User: What chemical problem does this site on the SKP1-like protein from Turnera subulata pose for a binder?

Reply: The site is mostly helical, with exposed hydrophobic side chains lying among acidic and basic ones. A binder has to cover the greasy patches without burying a charge that lacks a partner. All structures here, and all gains, losses and ties, are computational estimates rather than measurements.

User: These are the starting sequences.

Target: MSTSSEKMITLLSSDGEEFVVEEAVAFQSQTIKHMIEDGCADQSIPLPNVPGRTLSKVVEYCKKHTSSDENKEPELMAWDVEFTKVDQDTLFDVLLASNFLDIKNLLDLVCQTVAVMIKEIHKTFHIKNDYTAEEEVRRENQWAFE

Starting minibinder: DSLEEAMEELADVLKEKVEEFLKEDEDFPNVRLDVELVSNGGSYKFFLILTLEEKIGGKYTFNRIAFDLNGKTVKERKTVKIQ

This is the structural model for those sequences.
């Protein structure tokens, strides 16, 4: 059942796509929350910097994080991992949107994902580094004198 | 020019939050992350530059990694080893 006793908010993407969500879902975004509290929600709320394909991903996240309440830490973390398994263009778009919309938990998730990507790239560069693979595996007792 | 400002703000956010997550990892004890925003005809790219530093004087700067989030490109890194 998608309907609830709560108010519905219409979001309008930069390319004209409409998204109707529960107010609780919209409140995941501090930017949208402030617009609702200022009385700007009588009609659609325009999001001029968020295209529909990106807004769809953002709404998906906000719905999941509004509705999850049982076993939420392990299962929600697993969901978040799957949610970030997108191409880099999509990840960047979500990063920009989460910052614009001030969705702190989504912004944190994307930044964590970037950190993981950096760790993986660092591991790859150490393997392919001209310098040597030895420096990647060198331990304290191997870092004697040069 | 509100897009450029948003991108500059995002670069600062990336630097702060990503660096914080990396520093929690024992494999990245002295990490610094620099985020370079490059503009080319209205297109924006982030280059994330990872620097691992351990000691100054016999400075040991280990890795510099750059990659382009917009272009799905992993850029070369420059490693400086100073004993």
């Amino acid at each position: 059942m998608s309907t609830s006793s709560e108010k519905m908010i219409t979001l309008l993407s930069s390319d004209g796509e409409e998204f109707v969500v529960e107010e609780a879902v919209a409140f995941q975004s501090q930017t949208i929350k402030h617009m609702i509290e200022d009385g700007c929600a009588d009609q659609s709320i325009p999001l001029p910097n968020v295209p529909g394909r990106t807004l769809s991903k953002v709404v998906e996240y906000c719905k999941k994080h509004t509705s999850s309440d049982e076993n939420k830490e392990p299962e929600l973390m697993a969901w978040d991992v799957e949610f970030t398994k997108v191409d880099q263009d999509t990840l960047f778009d979500v990063l920009l949107a989460s910052n614009f919309l001030d969705i702190k938990n989504l912004l944190d998730l994307v930044c964590q994902t970037v950190a993981v990507m950096i760790k993986e790239i660092h591991k790859t560069f150490h393997i392919k580094n001209d310098y040597t693979a030895e420096e990647e595996v060198r331990r304290e007792n191997q870092w004697a004198f040069e | 020019d509100s897009l450029e400002e948003a991108m500059e703000e995002l670069a600062d956010v990336l630097k702060e939050k990503v660096e914080e997550f990396l520093k929690e990892d024992e494999d990245f004890p002295n990490v610094r992350l620099d985020v370079e925003l490059v503009s080319n005809g209205g297109s924006y790219k982030f280059f994330l530059i990872l620097t691992l530093e351990e000691k100054i004087g016999g400075k040991y700067t280990f890795n510099r990694i750059a990659f382009d989030l917009n272009g799905k490109t992993v850029k070369e890194r420059k490693t400086v080893k100073i004993q």

How do they meet?

Reply: The binder's first helix and its sheet lie against the target's helices. Below, residues numbered up to 83 are the binder's, and higher numbers are the target's. Each mutant is built on and compared with the parent, the best design so far.

User: What happens with Phe21 to Leu and Glu76 to Tyr?

Reply: Phe21, on the helix, touches the target's Cys111 and Gln112, while Glu76, on the fourth strand, grazes Phe125. The pair is predicted to strengthen binding, and this mutant becomes the parent. In a shifted pose, Leu21 meets Gln112 and Ala115, Tyr76 packs against Phe125, and Glu54 gains a hydrogen bond to His122. A ring probably suits Phe125 better than a carboxylate does, though either substitution could be responsible.

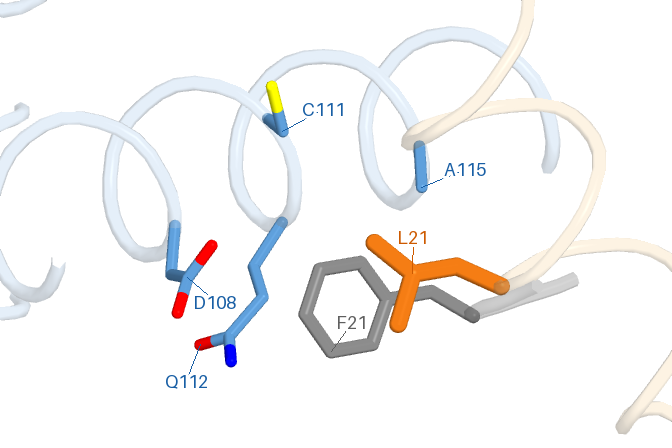
Phe21 to Leu near Cys111, Gln112 and Ala115, with the old side chain gray, the new one orange and target residues blue. Here and below, any dashes link polar atoms that lie close in one sampled model; the text goes by what most predictions agree on, which may be fewer bonds.

User: And Leu21 to Asp with Lys72 to Ala?

Reply: Leu21 rests on Gln112 and Ala115; Lys72, in a loop, has no stable contact. The mutant ranks worse. The pose moves, and Asp21 keeps Ala115 and forms a salt bridge with Lys119, while Ala72 stays free. The bridge may not repay the loss of leucine's nonpolar surface.

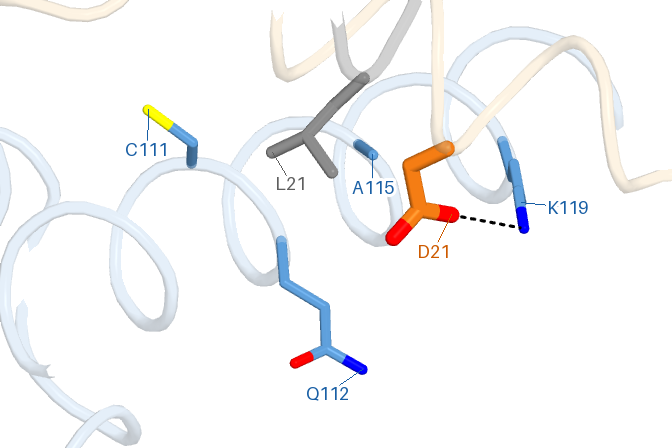
Leu21 to Asp beside the target's Gln112, Ala115 and Lys119.

User: What about Leu52 to Glu and Asp68 to Ser?

Reply: Leu52, on the second strand, lies against His122, and loop residue Asp68 brushes Gln88. The modelled interface deteriorates sharply, leaving no reliable pose to inspect. Putting a charge where leucine covers the histidine ring is a plausible cause, but it is not tested alone.

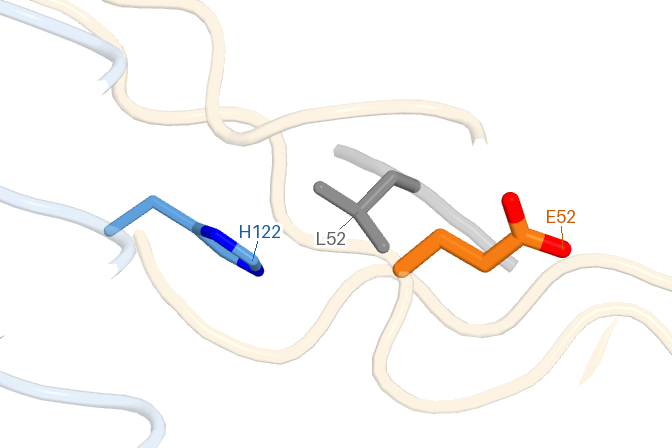
Leu52 to Glu, overlaid on the parent's pose near His122.

User: Suppose Phe46 goes to Ile, Glu54 to Gln, Phe67 to Tyr and Lys72 to Tyr?

Reply: In the sheet, Phe46 touches Phe92, Glu54 hydrogen-bonds to His122, and Phe67 covers Ile118 and Ile121; Lys72 has no partner. The set is predicted to weaken binding. Ile46 and Tyr67 keep those neighbors and Tyr72 finds none. As the pose shifts, Gln54 leaves His122 for Ile127, Asn129 and the Lys128 backbone, and other binder residues reach Tyr131 and Trp143. These gains apparently fail to offset a cost, perhaps the lost ring at 46 or the lost His122 bond.

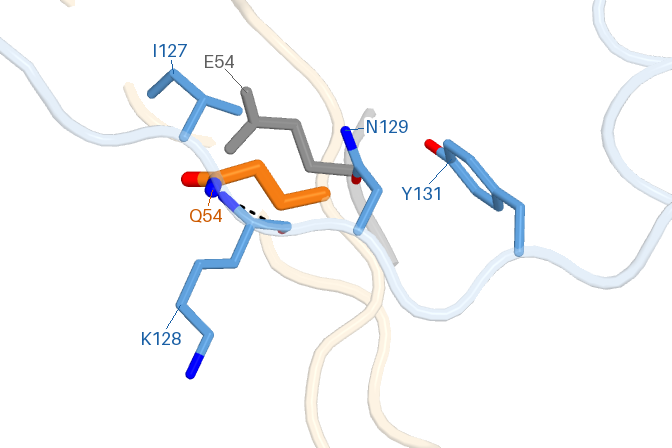
Glu54 to Gln near Ile127, Lys128 and Asn129, with the parent overlaid on the new pose.

User: How do Leu22 to Ile and Phe67 to Val fare?

Reply: Leu22, on the helix, contacts Ala115, Ile118 and Lys119, and Phe67 sits on Ile118 and Ile121. This mutant ranks far worse and cannot be placed with confidence. Both substitutions alter the packing around Ile118, so shape and size may matter there as well as hydrophobicity.

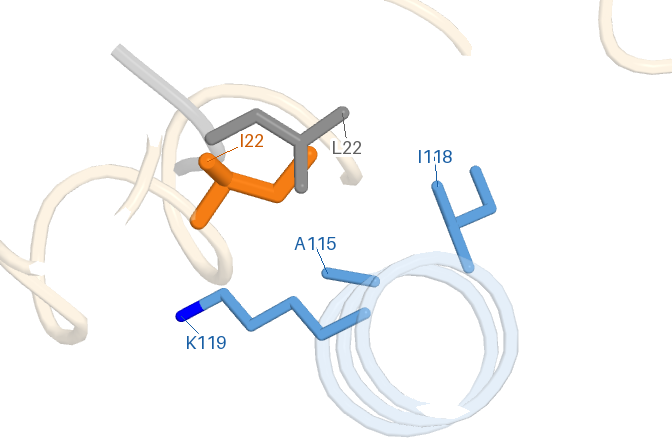
Leu22 to Ile, superposed on the parent's pose by Ala115, Ile118 and Lys119.

User: What of Leu10 to Ile, Leu21 to Ile, Ile65 to Leu and Val74 to Ile?

Reply: Helix residue Leu10 touches Leu95, Leu96 and Asn99, and Leu21 touches Gln112 and Ala115. In the sheet, Ile65 skims Ile121 and Phe125, and Val74 meets Phe125. The ranking is about unchanged, so the parent stays. Ile10 and Ile21 keep their partners in a shifted pose, Leu65 settles on His122 and Phe125, and Ile74 loses contact. Leu69 replaces Met7 and Asn70 against Phe92. Gains and losses seem to cancel.

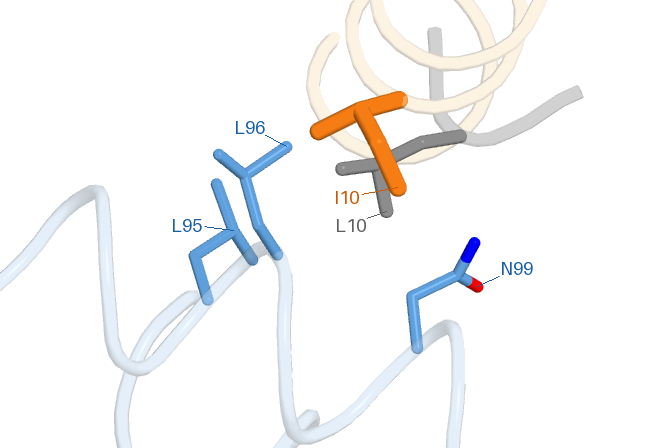
Leu10 to Ile beside Leu95, Leu96 and Asn99.

User: And Lys17 to Phe, Leu52 to Gln, Ile65 to Asn and Lys78 to Asp?

Reply: Lys17, on the helix, lies along Leu107 and Cys111 and forms a salt bridge with Asp108. Leu52 covers His122, Ile65 skims Ile121 and Phe125, and Lys78 is unengaged. Predicted binding weakens greatly, and no trustworthy pose emerges. Removing a charge pair and making two hydrophobic sheet positions polar could each contribute.

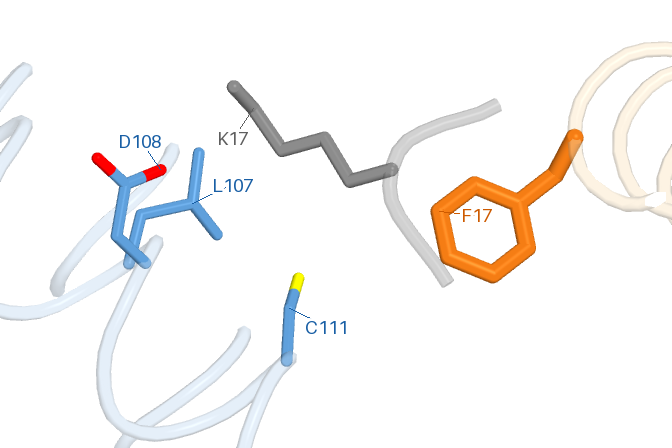
Lys17 to Phe, laid over the parent's pose near Leu107, Asp108 and Cys111.

User: What do Phe46 to Pro and Lys78 to Arg do?

Reply: Phe46 leans on Phe92, while Lys78, on the fourth strand, holds nothing steadily. The modelled interface deteriorates. Pro46 still touches Phe92, Arg78 grazes Phe125 and Asn129, and Leu69 and Val74 gain Phe92 and Ile121, respectively. Proline lacks both the aromatic ring and the backbone NH used in strand pairing, making it the likelier culprit.

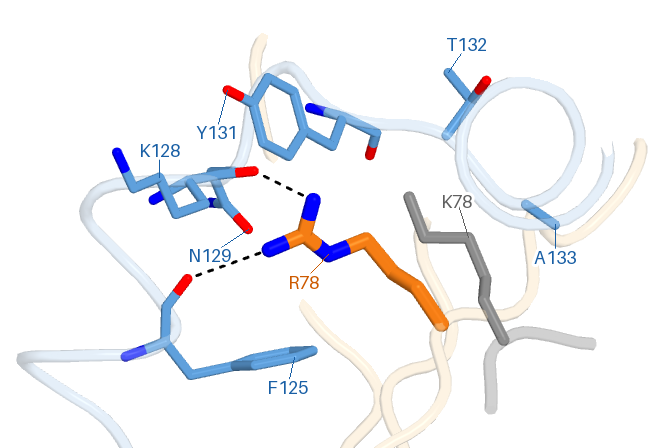
Lys78 to Arg near Phe125, Lys128 and Asn129.

User: How about leucine in place of both Asn70 and Gly71?

Reply: In this loop, Asn70 contacts Phe92 and Gly71 just reaches Gln88. Predicted binding is essentially unchanged, and the parent is kept. Both leucines only brush Gln88, while a shift in pose brings Leu48 onto Ile118. The added side chains appear to find little to cover.

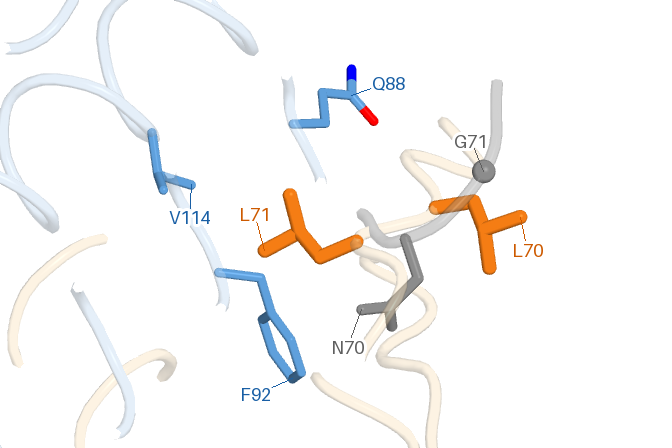
Asn70 to Leu and Gly71 to Leu near Gln88 and Phe92, with the parent overlaid on the new pose.

User: And Asn70 to Gly with Arg77 to Ser?

Reply: Asn70 touches Phe92; Arg77, on the fourth strand, has no lasting contact in this parent. The modelled interface improves, making this mutant the new parent. Gly70 lightly touches Gln88 and Asp89, and Ser77 meets Trp143. The pose shifts, adding Phe46 against Leu95, Leu69 against Phe92 and Lys75 against Trp143. Smaller residues may let the sheet settle more favorably, though their separate effects are unknown.

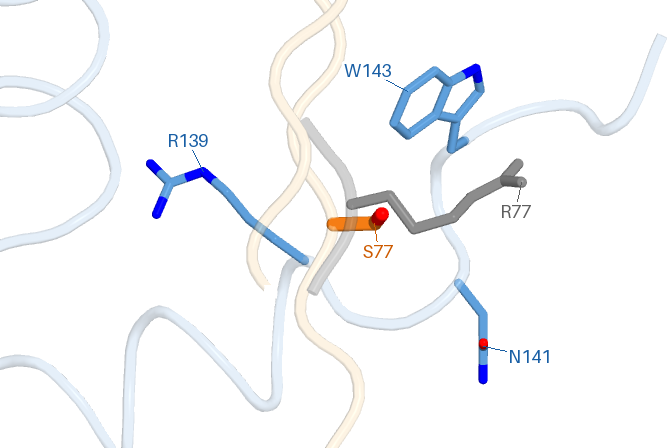
Arg77 to Ser near Arg139, Asn141 and Trp143.

User: What follows from Phe46 to Leu and Ala66 to Phe?

Reply: Phe46 now spans Phe92 and Leu95, and Ala66, on the third strand, touches Trp143. The mutant ranks worse. Leu46 retains only Phe92, Phe66 has no stable partner, and Lys75 loses Trp143, although Val13 gains Leu107. Reduced packing at either substituted position could explain it.

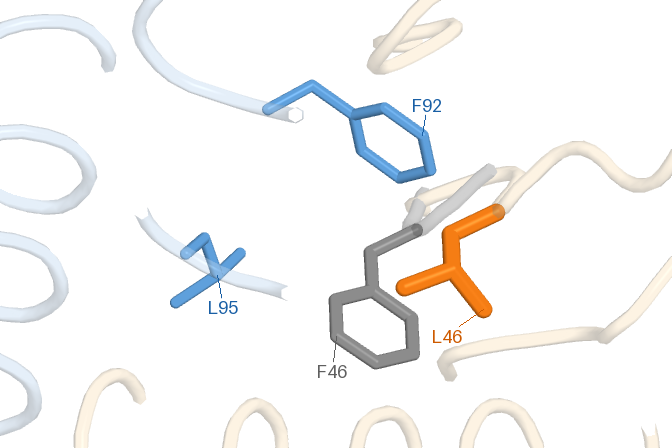
Phe46 to Leu beside Phe92 and Leu95.

User: What about Phe28 to Ile and Asn63 to Asp?

Reply: Phe28, in the loop after the helix, rests on Lys119 and His122; Asn63, on the third strand, is unengaged. The pair is predicted to weaken binding substantially. Ile28 keeps Lys119 but loses His122, while Asp63 hydrogen-bonds to His126. The missing ring may cost more than that bond returns, or the new charge may itself be unfavorable.

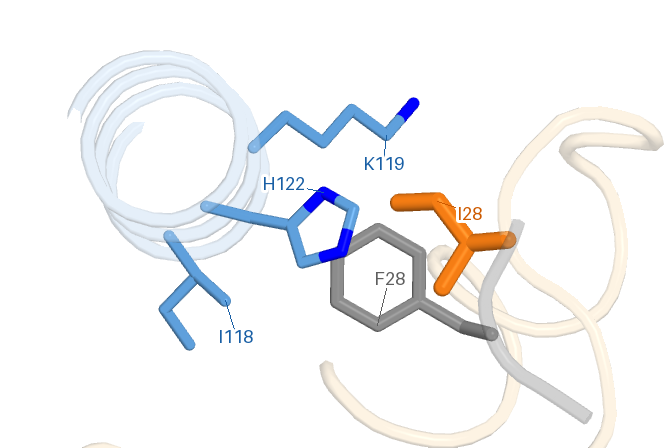
Phe28 to Ile near Ile118, Lys119 and His122.

User: And isoleucine for both Leu21 and Leu22?

Reply: Leu21 contacts Cys111, Gln112 and Ala115; Leu22 contacts Ala115, Ile118 and Lys119. The modelled interface deteriorates severely. Ile21 keeps its partners, but in the altered pose Ile22 and Asp25 both lose Lys119, and Lys75 loses Trp143. Ile21 appeared earlier in a neutral mutant, so suspicion falls on Ile22, whose branching near the backbone suits helices less well.

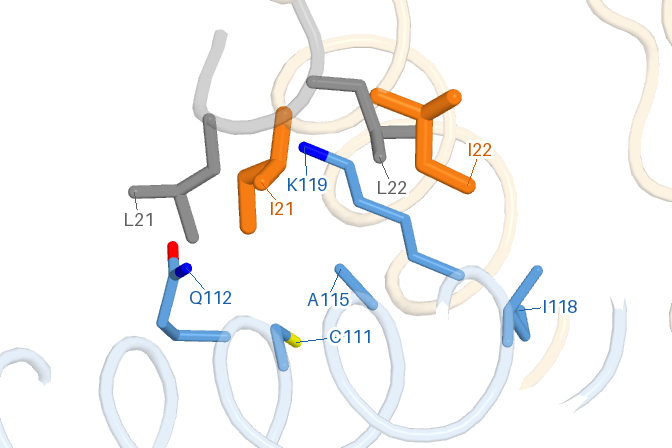
Leu21 to Ile and Leu22 to Ile along Cys111, Gln112, Ala115, Ile118 and Lys119.

User: How do Gly70 to Asn and Lys78 to Arg compare?

Reply: Gly70 grazes Gln88 and Asp89, and Lys78 now makes a salt bridge with Glu136. This one ranks worse. Asn70 brushes Gln88, and Arg78 gives up the bridge, merely skimming Glu140. Ile65 loses Ile121, while Leu33 gains Ile118 and Leu69 gains Val114. The loop may prefer glycine's flexibility, but the lost bridge clouds that reading.

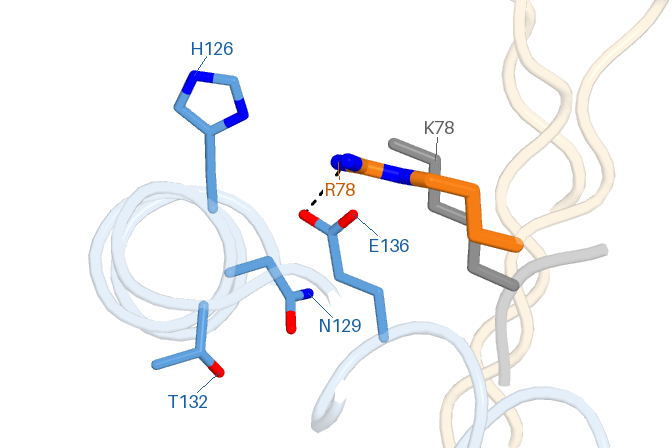
Lys78 to Arg near Asn129, Thr132 and Glu136.

User: What if Leu22 and Ile65 both become Phe?

Reply: Leu22 sits against Ala115, Ile118 and Lys119, and Ile65 against Ile121 and His122. The mutant ranks far worse, with no dependable pose. The rings may be too bulky for these closely packed positions.

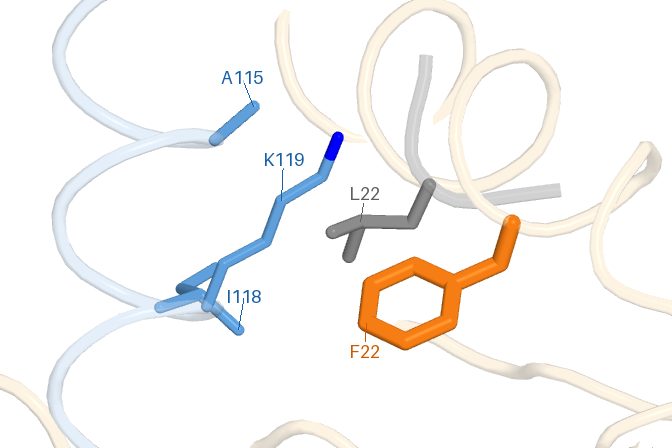
Leu22 to Phe, overlaid on the parent's pose by Ala115, Ile118 and Lys119.

User: And Asp27 to Glu with Tyr76 to Glu?

Reply: Loop residue Asp27 has no steady partner, and Tyr76 lies on Phe125. Binding is predicted to weaken. Glu27 remains free, Glu76 only grazes Trp143, and the pose shifts, moving Ile65 from Ile121 to Phe125. This supports the inference that Tyr76's ring is useful.

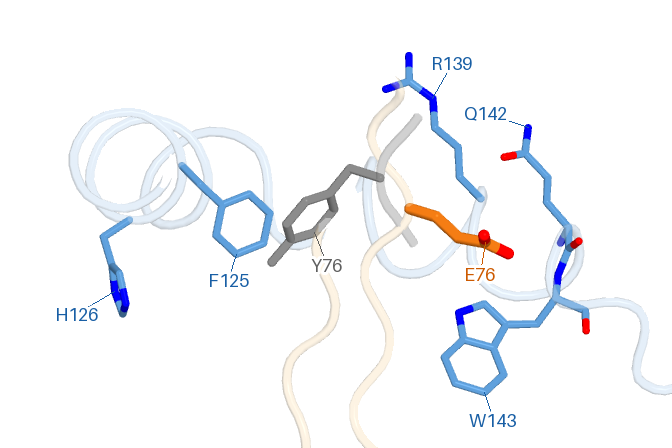
Tyr76 to Glu near Phe125 and Trp143.

User: What about Ser43 to Arg, Lys45 to Arg, Thr73 to Val and Lys78 to Arg?

Reply: On the second strand, Ser43 is unengaged and Lys45 brushes Phe92. Loop residue Thr73 is free, and Lys78 pairs with Glu136. The modelled interface improves, and the mutant becomes the parent. Arg43 forms salt bridges with Asp89 and Asp93 and hydrogen-bonds to the Asp89 backbone. Arg45 also pairs with Asp89, Val73 packs against Ile121, and Arg78 trades its bridge for glancing contacts. Ala6, Leu33 and Leu37 gain hydrophobic partners, while Ile65 loses His122. Matching the acidic patch plausibly helps, though no substitution is isolated.

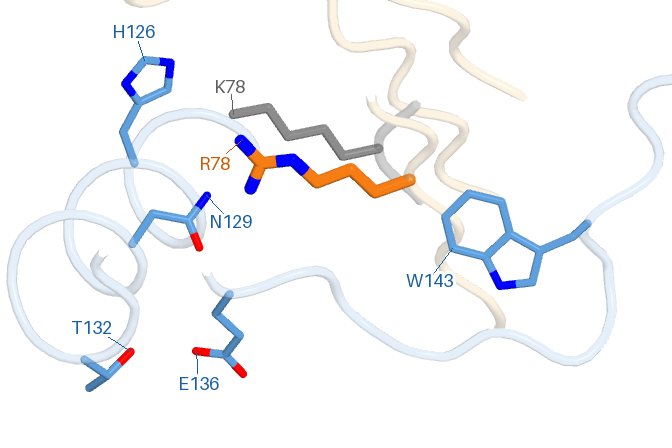
Lys78 to Arg near Asn129, Glu136 and Trp143.

User: Which design is best overall?

Reply: That last mutant, which ranks far better than the start and has a confidently predicted interface. It carries forward Leu21, Tyr76, Gly70, Ser77, Arg43, Arg45, Val73 and Arg78.

Final sequence: DSLEEAMEELADVLKEKVEELLKEDEDFPNVRLDVELVSNGGRYRFFLILTLEEKIGGKYTFNRIAFDLGGKVVKYSRTVKIQ

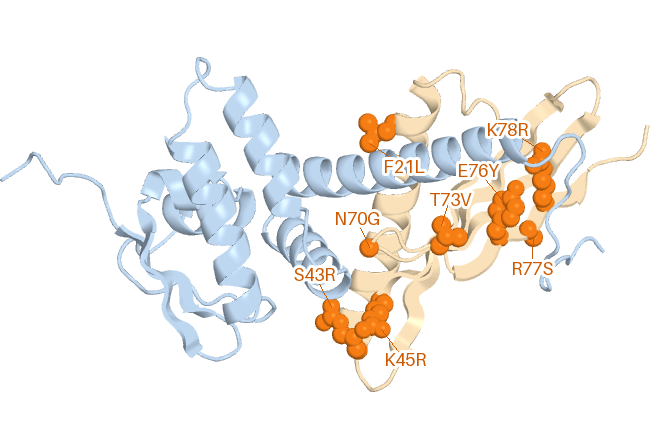
The final complex, with the target pale blue, the binder pale orange and side chains that differ from the start as orange spheres.

User: So what does this target want from a binder?

Reply: The predictions favor a hydrophobic core edged with matched charges, though every substitution was judged alongside others. On the binder's helix, that means aliphatic side chains at 10 and 21, and leucine at 22 against the target's Ile118 and Lys119. Rings are favored at 28 for His122, 46 for Phe92, 67 for Ile118 and Ile121, and 76 for Phe125, with aliphatic residues at 52, 65 and 73. Around the edge, Lys17 pairs with Asp108, Asp25 with Lys119, and Arg43 and Arg45 with the acidic patch at Asp89. The best design also keeps 70 and 77 small.

The predictions disfavor isoleucine or phenylalanine at 22, smaller replacements for those rings, proline in the second strand, and polar or charged residues at 21, 52 and 65. A new salt bridge or hydrogen bond does not appear to make up for lost hydrophobic packing.